Interviewer: The target is a cyclophilin-like fold protein from Yaniella sp., or possibly one domain of it: MTVSIVHFTTDTTRVEVTMSENNAATQDFLSKLPMTVTFEDFHGKEKIAFPDERIDATGAPGMAAEIGDFFCYAPWGNFGFFYEPLAFSDDNIRMGRTDNIEGVQALDGQRVRISRAD

The starting nanobody, numbered sequentially along its chain, is: QVQLVESGGGLVQAGGSLRLSCAASGFTLDDALVRWYRQAPGKEREWVAAILVRFGYTYYADSVKGRFTISRDNAKNTVYLQMNSLKPEDTAVYYCNVLVLGEDNKIYKYWGQGTQVTVSA

In silico complex, binder last:
Amino acid sequence: MTVSIVHFTTDTTRVEVTMSENNAATQDFLSKLPMTVTFEDFHGKEKIAFPDERIDATGAPGMAAEIGDFFCYAPWGNFGFFYEPLAFSDDNIRMGRTDNIEGVQALDGQRVRISRAD
Amino acid sequence: QVQLVESGGGLVQAGGSLRLSCAASGFTLDDALVRWYRQAPGKEREWVAAILVRFGYTYYADSVKGRFTISRDNAKNTVYLQMNSLKPEDTAVYYCNVLVLGEDNKIYKYWGQGTQVTVSA
Repeated sequence: MTVSIVHFTTDTTRVEVTMSENNAATQDFLSKLPMTVTFEDFHGKEKIAFPDERIDATGAPGMAAEIGDFFCYAPWGNFGFFYEPLAFSDDNIRMGRTDNIEGVQALDGQRVRISRAD
Repeated sequence: QVQLVESGGGLVQAGGSLRLSCAASGFTLDDALVRWYRQAPGKEREWVAAILVRFGYTYYADSVKGRFTISRDNAKNTVYLQMNSLKPEDTAVYYCNVLVLGEDNKIYKYWGQGTQVTVSA
């Protein structure tokens, strides 16, 4: 199993995300790169985006979220980053993570190019 | 033809209530994510509330939590925003935003025209 590195790039920042989880959502997300999306803040606790095509998370396990988790929201097939911990939910599917929380905060309101590093 | 129509805005005194409607035609809201945004003069548009219609899950911005309630009426293909205990700072144009999951698994995004809410002191 190889672990992909994905870059989230704007004019002013680049966030590296390690796609550490091997599940259906991760595979489907990677299959749809590159893409460009706009991130928005949600509840002050998450940075989320809505792609042109939903991510298929069928069969993927839920998680208890940690700061820096890159996740798919299974009911709708969108994705984002947590910057607060959350209790376990079957609806939240971990795909990867990043330690660059400041970079995640800077994605708000911007067009973000998402691409594999390789 | 897809159409979103907001209604229910108006002038109200502080402490009063209004109910906004977002009515869809040309498609069903059954599998939609419906969101309310607002924009005051000179400010950026801000998110207010959301509902995942199929599941009934609701979400609120901290500034409106406890005062606003988002709900659905599937028979009328309409989502409502009940706004109670209104404050002058709630004055804004309120927009309905709808994300629809198509049968092709694509996400279609629609905005309404906006409805003005004015709260006088």

Designer: All the structures and outcomes here are model predictions, not experimental measurements.

Interviewer: Is Asn105Gly predicted to make this binder stickier?

Designer: No, far less sticky. In the parent, the best design so far, Asn105 of CDR3 lies against the target's Arg54 and hydrogen-bonds to it through both backbone and side chain. With glycine, the binder has no reliable pose. Losing the side chain and loosening the loop could both contribute.

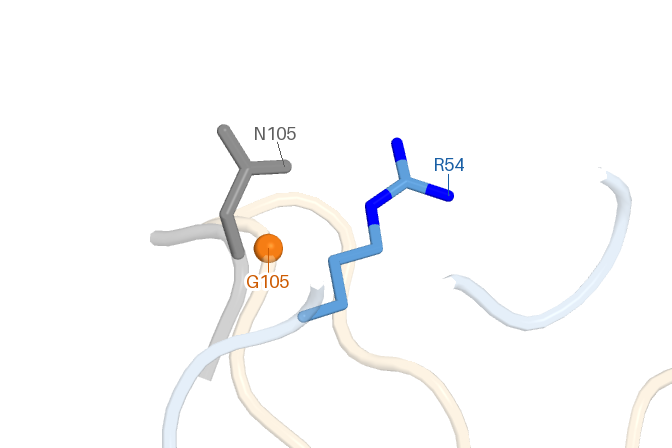
Asn105Gly beside the target's Arg54, with the old side chain in gray, the new in orange and target residues in blue. Here and below, any dashes link polar atoms that lie close in one sampled model; only those that persist from model to model count as bonds in the text.

Interviewer: Do Asp31Gly and Asn105Asp leave predicted binding better or worse than the parent's?

Designer: Worse. Asp31 in CDR1 only grazes the target's Trp76, so I suspect position 105 more. Aspartate might seem a natural partner for Arg54, but it lacks asparagine's hydrogen-bond donor and brings negative charge near the target's Asp52 and Glu53. The pose is uncertain, and the mutations can't be separated.

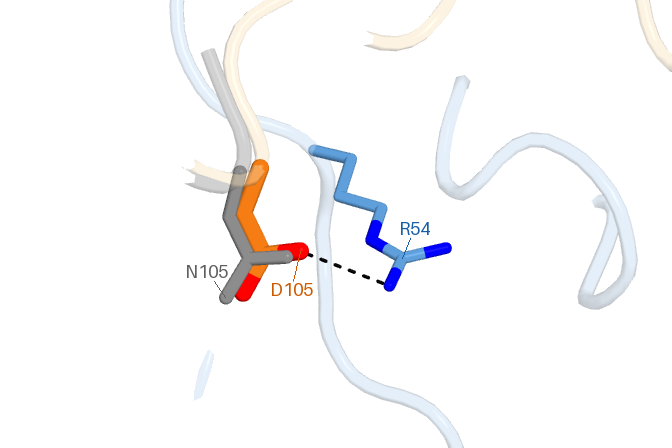
Asn105Asp with the target's Arg54.

Interviewer: Should I prioritize a candidate with Tyr57Asn and Leu99Phe?

Designer: No particular reason; predicted binding is about unchanged. In CDR3, Phe99 rests on the target's Phe50 and Trp76 just as leucine does. In CDR2, position 57 gives up a faint touch on the target's Tyr73 and Asp91. The binder's Ile107 also trades Arg54 for Phe50. We keep the parent.

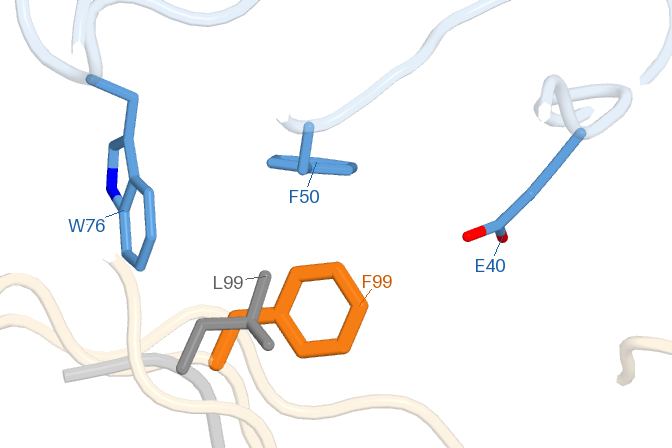
Leu99Phe with the target's Glu40, Phe50 and Trp76.

Interviewer: Would Leu52Ile with Leu101Phe be stickier in the model?

Designer: No, less sticky. Leu52 in CDR2 sits against the target's Tyr73 and Trp76, and Leu101 in CDR3 against its Arg54. Both replacements stay hydrophobic, but one branches closer to the backbone and the other adds a ring. Either shape might fit poorly; no dependable pose shows which.

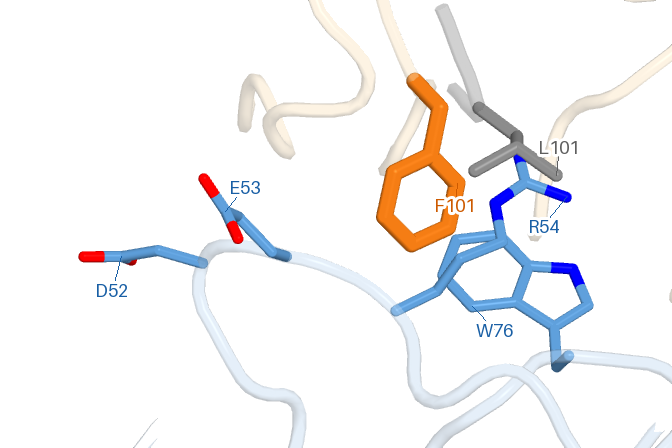
Leu101Phe with the target's Asp52, Glu53, Arg54 and Trp76.

Interviewer: Tell me whether Tyr57Glu plus Ile107Leu is expected to bind better or worse.

Designer: Much worse, with no settled pose. Tyr57 is peripheral, though glutamate there could repel the target's Asp91. Ile107 in CDR3 does more, making a backbone hydrogen bond with the target's Asp52 while its side chain meets Arg54 and Trp76. This pair alone can't assign the blame.

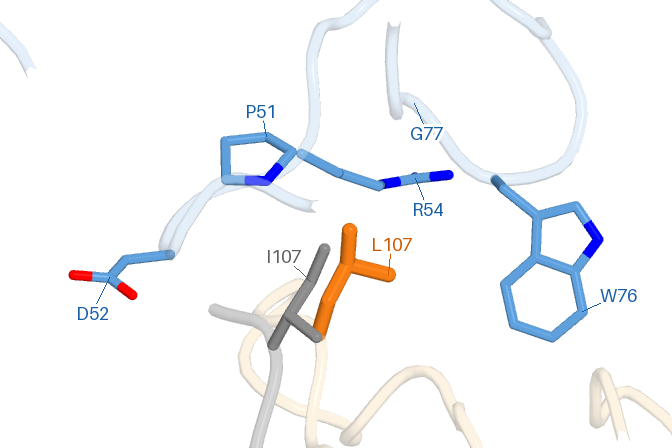
Ile107Leu with the target's Pro51, Asp52, Arg54, Trp76 and Gly77.

Interviewer: Should Leu99Glu with Leu101Ile be high on my list to make?

Designer: No, predicted binding falls steeply, and the placement is unreliable. Leu99 covers the target's Phe50 and Trp76, and burying a carboxylate against those rings is probably costly. The candidate with phenylalanine there held up, which fits a need for hydrophobicity. Ile101 may also disturb the contact with Arg54.

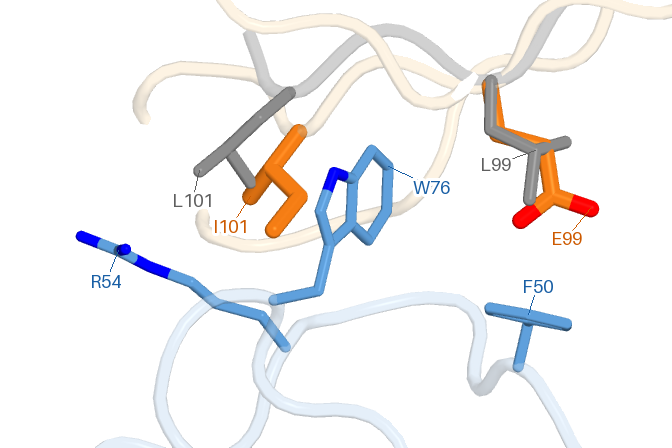
Leu99Glu and Leu101Ile laid onto the parent's pose, with the target's Phe50, Arg54 and Trp76.

Interviewer: Do Tyr59Thr and Val100Tyr make the modelled binder stickier?

Designer: No, less sticky. Tyr59 in CDR2 lies against the target's Phe42 and His43, which threonine may be too short to reach. Val100 in CDR3 hardly meets the target's Trp76, and a ring there might crowd the loop. Without a trustworthy pose, both explanations stay open.

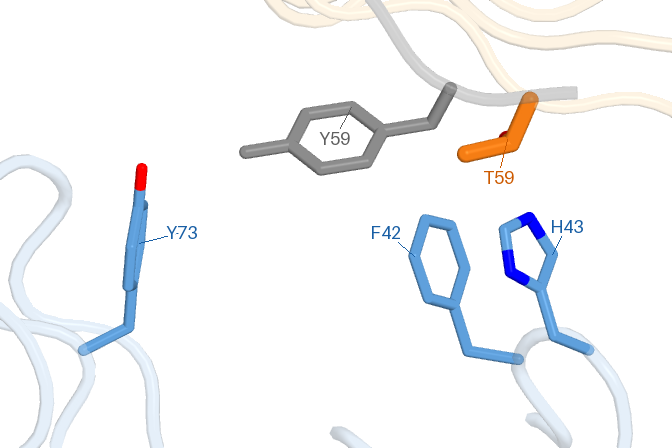
Tyr59Thr with the target's Phe42, His43 and Tyr73.

Interviewer: Is predicted binding better or worse with Lys109Tyr?

Designer: Far worse. Lys109 in CDR3 hydrogen-bonds to the backbone of the target's Phe50, and the candidate finds no convincing position. I infer that a flexible, positively charged donor suits this spot better than a rigid ring.

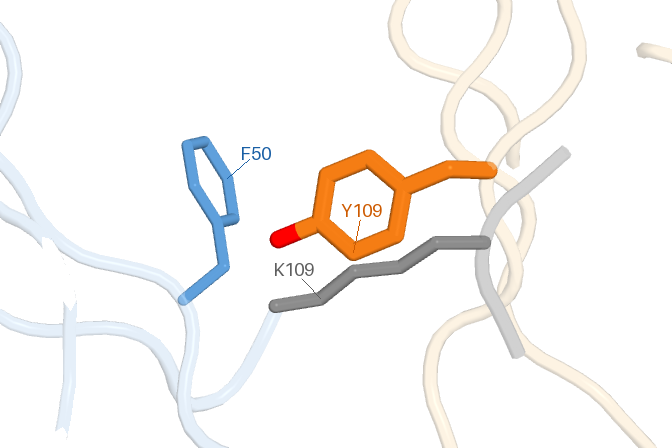
Lys109Tyr with the target's Phe50.

Interviewer: Should I prioritize Val100Trp?

Designer: No, deprioritize it; expected binding falls. Valine's marginal contact with the target's Trp76 doesn't explain that, and the new pose is doubtful. Both candidates with a ring at 100 fare worse, so bulk may distort CDR3 between Leu99 and Leu101.

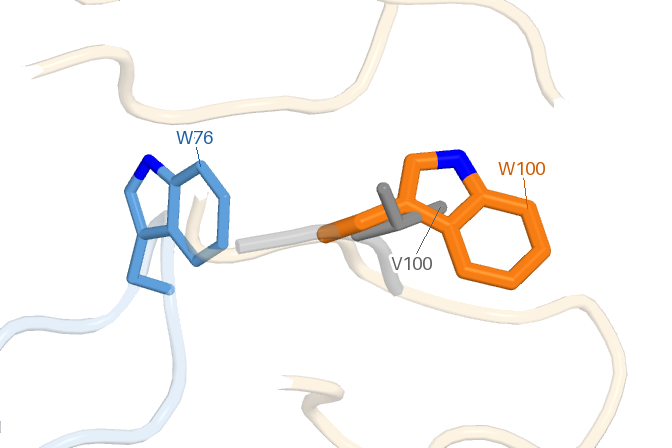
Val100Trp with the target's Trp76.

Interviewer: Are Leu101Arg and Lys106Tyr expected to add stickiness?

Designer: No, the candidate is far less sticky and has no clear pose. Arg101 would put a positive charge where leucine leans on the target's Arg54. Tyr106 also removes a positive charge from CDR3 at the fringe of the target's Asp52 and Glu53. Both could be electrostatically unfavorable.

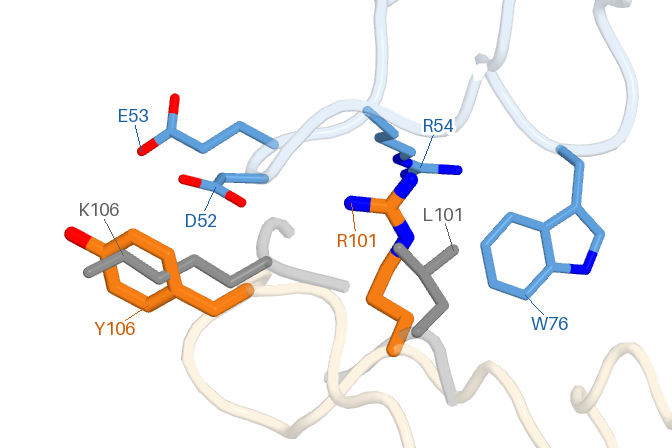
Leu101Arg and Lys106Tyr laid onto the parent's pose, with the target's Asp52, Glu53, Arg54 and Trp76.

Interviewer: Does Phe55Tyr with Lys106Phe come out better or worse than the parent?

Designer: Predicted binding is much worse. Phe55 in CDR2 rests on the target's Pro75, and tyrosine adds a hydroxyl there. The complex is too uncertain to interpret, but Lys106 is again replaced by a ring. Its charge may matter more than its slight contact suggests, though neither candidate isolates it.

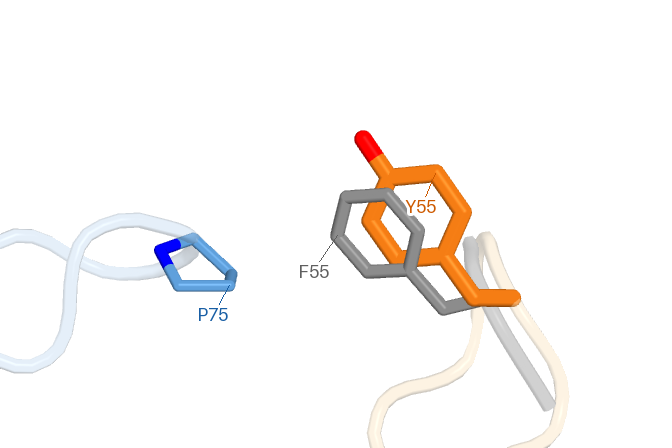
Phe55Tyr laid onto the parent's pose, with the target's Pro75.

Interviewer: Is Ile107Leu on its own worth prioritizing?

Designer: No, computed binding drops sharply, with no credible pose. So this mutation is enough to account for the loss when paired with Tyr57Glu. Isoleucine branches next to the backbone, which favors an extended chain. That may support its hydrogen bond to the target's Asp52 and its fit against Trp76.

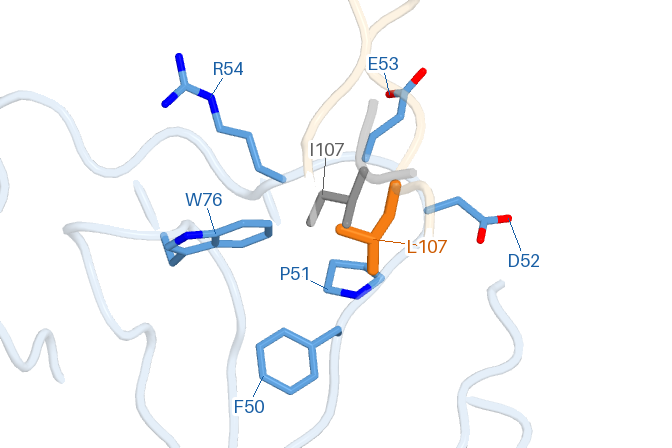
Ile107Leu laid onto the parent's pose, with the target's Phe50, Pro51, Asp52, Glu53, Arg54 and Trp76.

Interviewer: Would Tyr59Leu and Lys109Trp give a stickier binder in the predictions?

Designer: No, far less sticky, and its position is unresolved. Leucine removes the ring that meets the target's Phe42 and His43. Tryptophan replaces the lysine that reaches the Phe50 backbone. Since tyrosine at 109 is damaging alone, I can't tell how much Leu59 contributes.

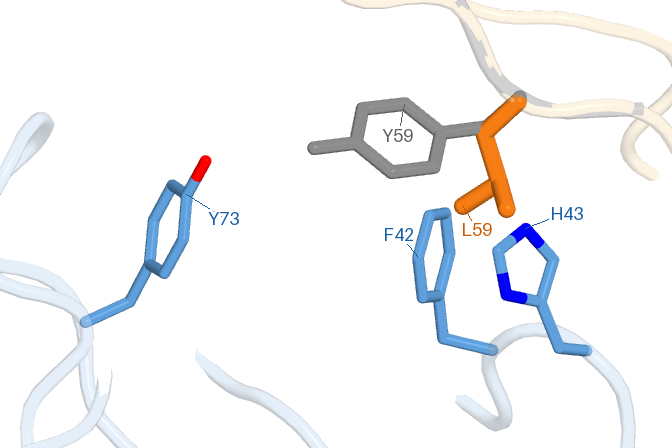
Tyr59Leu laid onto the parent's pose, with the target's Phe42, His43 and Tyr73.

Interviewer: Better or worse in the model: Leu52Phe together with Asn105Gly?

Designer: Far worse, again without a firm pose. Gly105 alone already causes a large predicted loss, presumably by weakening the hold on the target's Arg54. This candidate therefore says little about phenylalanine facing Tyr73 and Trp76.

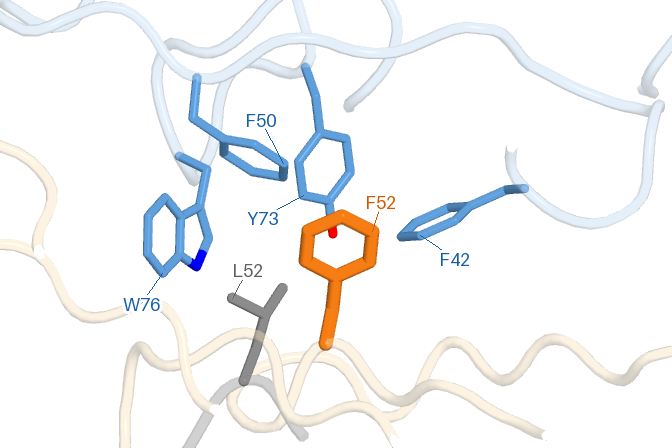
Leu52Phe with the target's Phe42, Phe50, Tyr73 and Trp76.

Interviewer: Should I give Tyr57Val priority?

Designer: No particular reason; expected binding stays about level. Valine loses tyrosine's glancing contact with the target's Tyr73 and Asp91. The binder's Leu52 also slips off Tyr73 and its Phe55 off Pro75, while Lys109 gains packing against Phe50. Position 57 seems tolerant, and the parent stays.

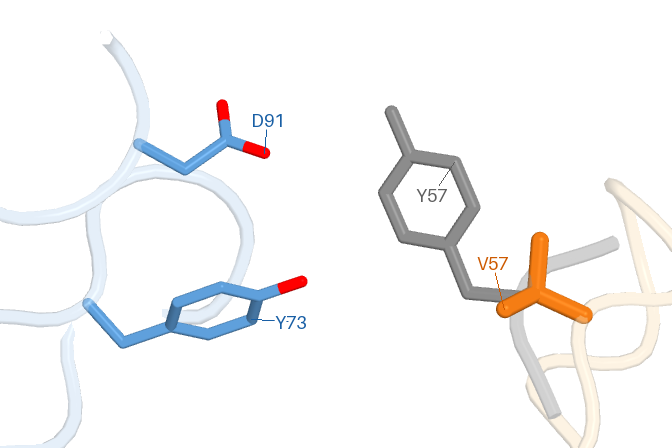
Tyr57Val with the target's Tyr73 and Asp91.

Interviewer: Does Asn105Trp make the binder stickier, as modelled?

Designer: No, far less sticky. Tryptophan can stack on arginine, but no believable pose puts it on the target's Arg54. With glycine, aspartate and tryptophan all appearing in poorer candidates, the site seems to favor asparagine's compact, neutral amide.

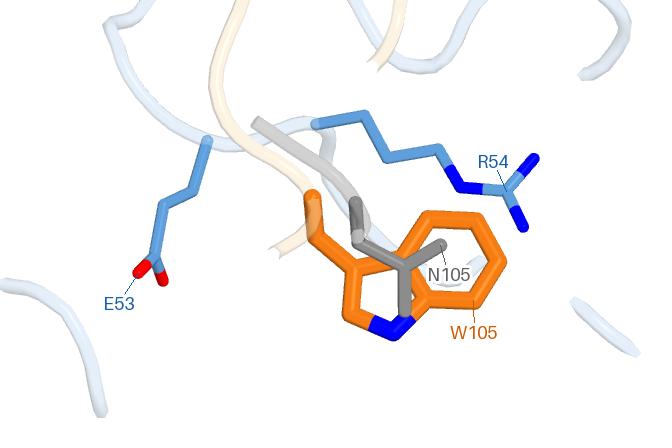
Asn105Trp laid onto the parent's pose, with the target's Glu53 and Arg54.

Interviewer: Tell me whether Leu33Phe with Lys109Arg leaves predicted binding better or worse.

Designer: Better, and this becomes the parent. In CDR1, Phe33 keeps leucine's contacts with the target's Phe50 and Trp76 and also reaches Phe42, plausibly filling that aromatic patch more fully. Arg109 preserves both the positive charge and the hydrogen bond to the Phe50 backbone. The binder's Ile107 gains Phe50 too. Neither mutation can take the credit alone.

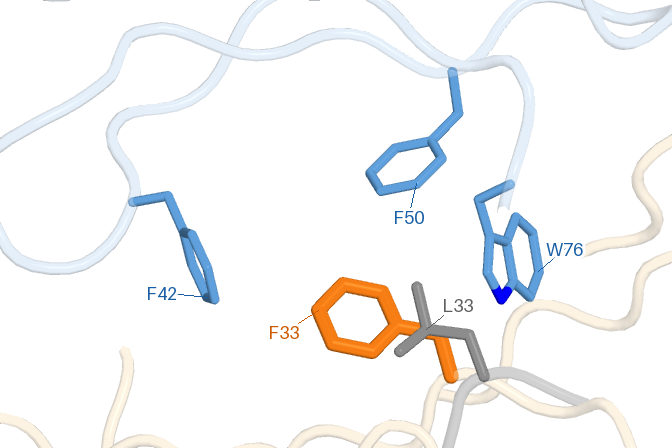
Leu33Phe with the target's Phe42, Phe50 and Trp76.

Interviewer: Should I prioritize Phe55Ser on that new parent?

Designer: Yes, predicted binding rises, so we carry it forward. Serine gives up the ring's contact with the target's Pro75 and makes no lasting one of its own, and the binder's Ile107 loses touch with Pro51. The contacts don't explain the gain. Perhaps a small residue lets CDR2 settle more easily.

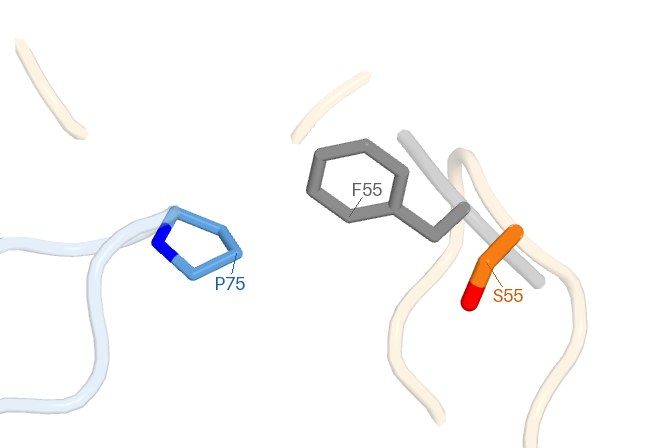
Phe55Ser with the target's Pro75.

Interviewer: Are Asp31Asn and Leu52Phe predicted to make it stickier?

Designer: Yes, stickier, and both are kept. In this parent, Leu52 only skims the target's Tyr73 and Trp76, whereas Phe52 sits firmly against both. Asn31 drops a negative charge and remains marginal to Trp76, and the binder's Arg109 gains a salt bridge with the target's Asp52. Better aromatic packing is a plausible cause, though not isolated. The earlier loss with Phe52 now looks more like the effect of Gly105, although the parents differ.

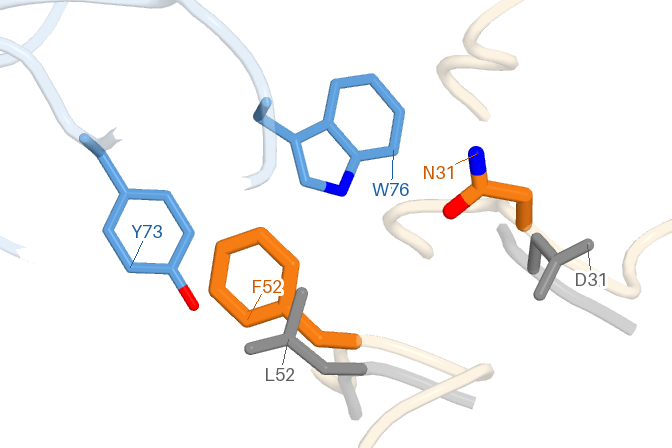
Leu52Phe and Asp31Asn with the target's Tyr73 and Trp76.

Interviewer: Which design is best overall?

Designer: That last one, carrying Asp31Asn, Leu33Phe, Leu52Phe, Phe55Ser and Lys109Arg. It is predicted to bind far better than the start, with moderate confidence in its interface: QVQLVESGGGLVQAGGSLRLSCAASGFTLDNAFVRWYRQAPGKEREWVAAIFVRSGYTYYADSVKGRFTISRDNAKNTVYLQMNSLKPEDTAVYYCNVLVLGEDNKIYRYWGQGTQVTVSA

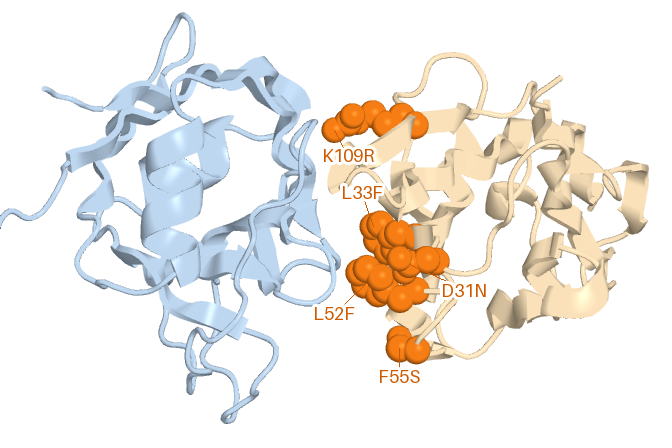
The final complex, with the target in pale blue, the binder in pale orange and side chains that differ from the start as orange spheres.

Interviewer: What does this target want from a binder?

Designer: The predictions favor hydrophobic cover for its aromatic patch of Phe42, Phe50, Tyr73 and Trp76. The binder supplies that through phenylalanines at 33 and 52, with Leu99, Leu101 and Ile107. Its Tyr59 and framework Trp47 meet the target's Phe42 and His43, while framework Arg35 and Tyr37 make a salt bridge and a hydrogen bond to Glu40. Those framework positions are never varied here.

Along the target's loop from Phe50 to Arg54, the predictions favor Asn105 and Ile107, whose backbones pair with Arg54 and Asp52, and a long, positive side chain at 109. They prefer serine to phenylalanine at 55, and tolerate smaller, neutral residues at 57.

They argue against replacing Asn105, leucine at 107, and rings at 100 or 109. Less certainly, since the mutations come in pairs, they discourage charge at 99 or 101 and losing Tyr59 or Lys106.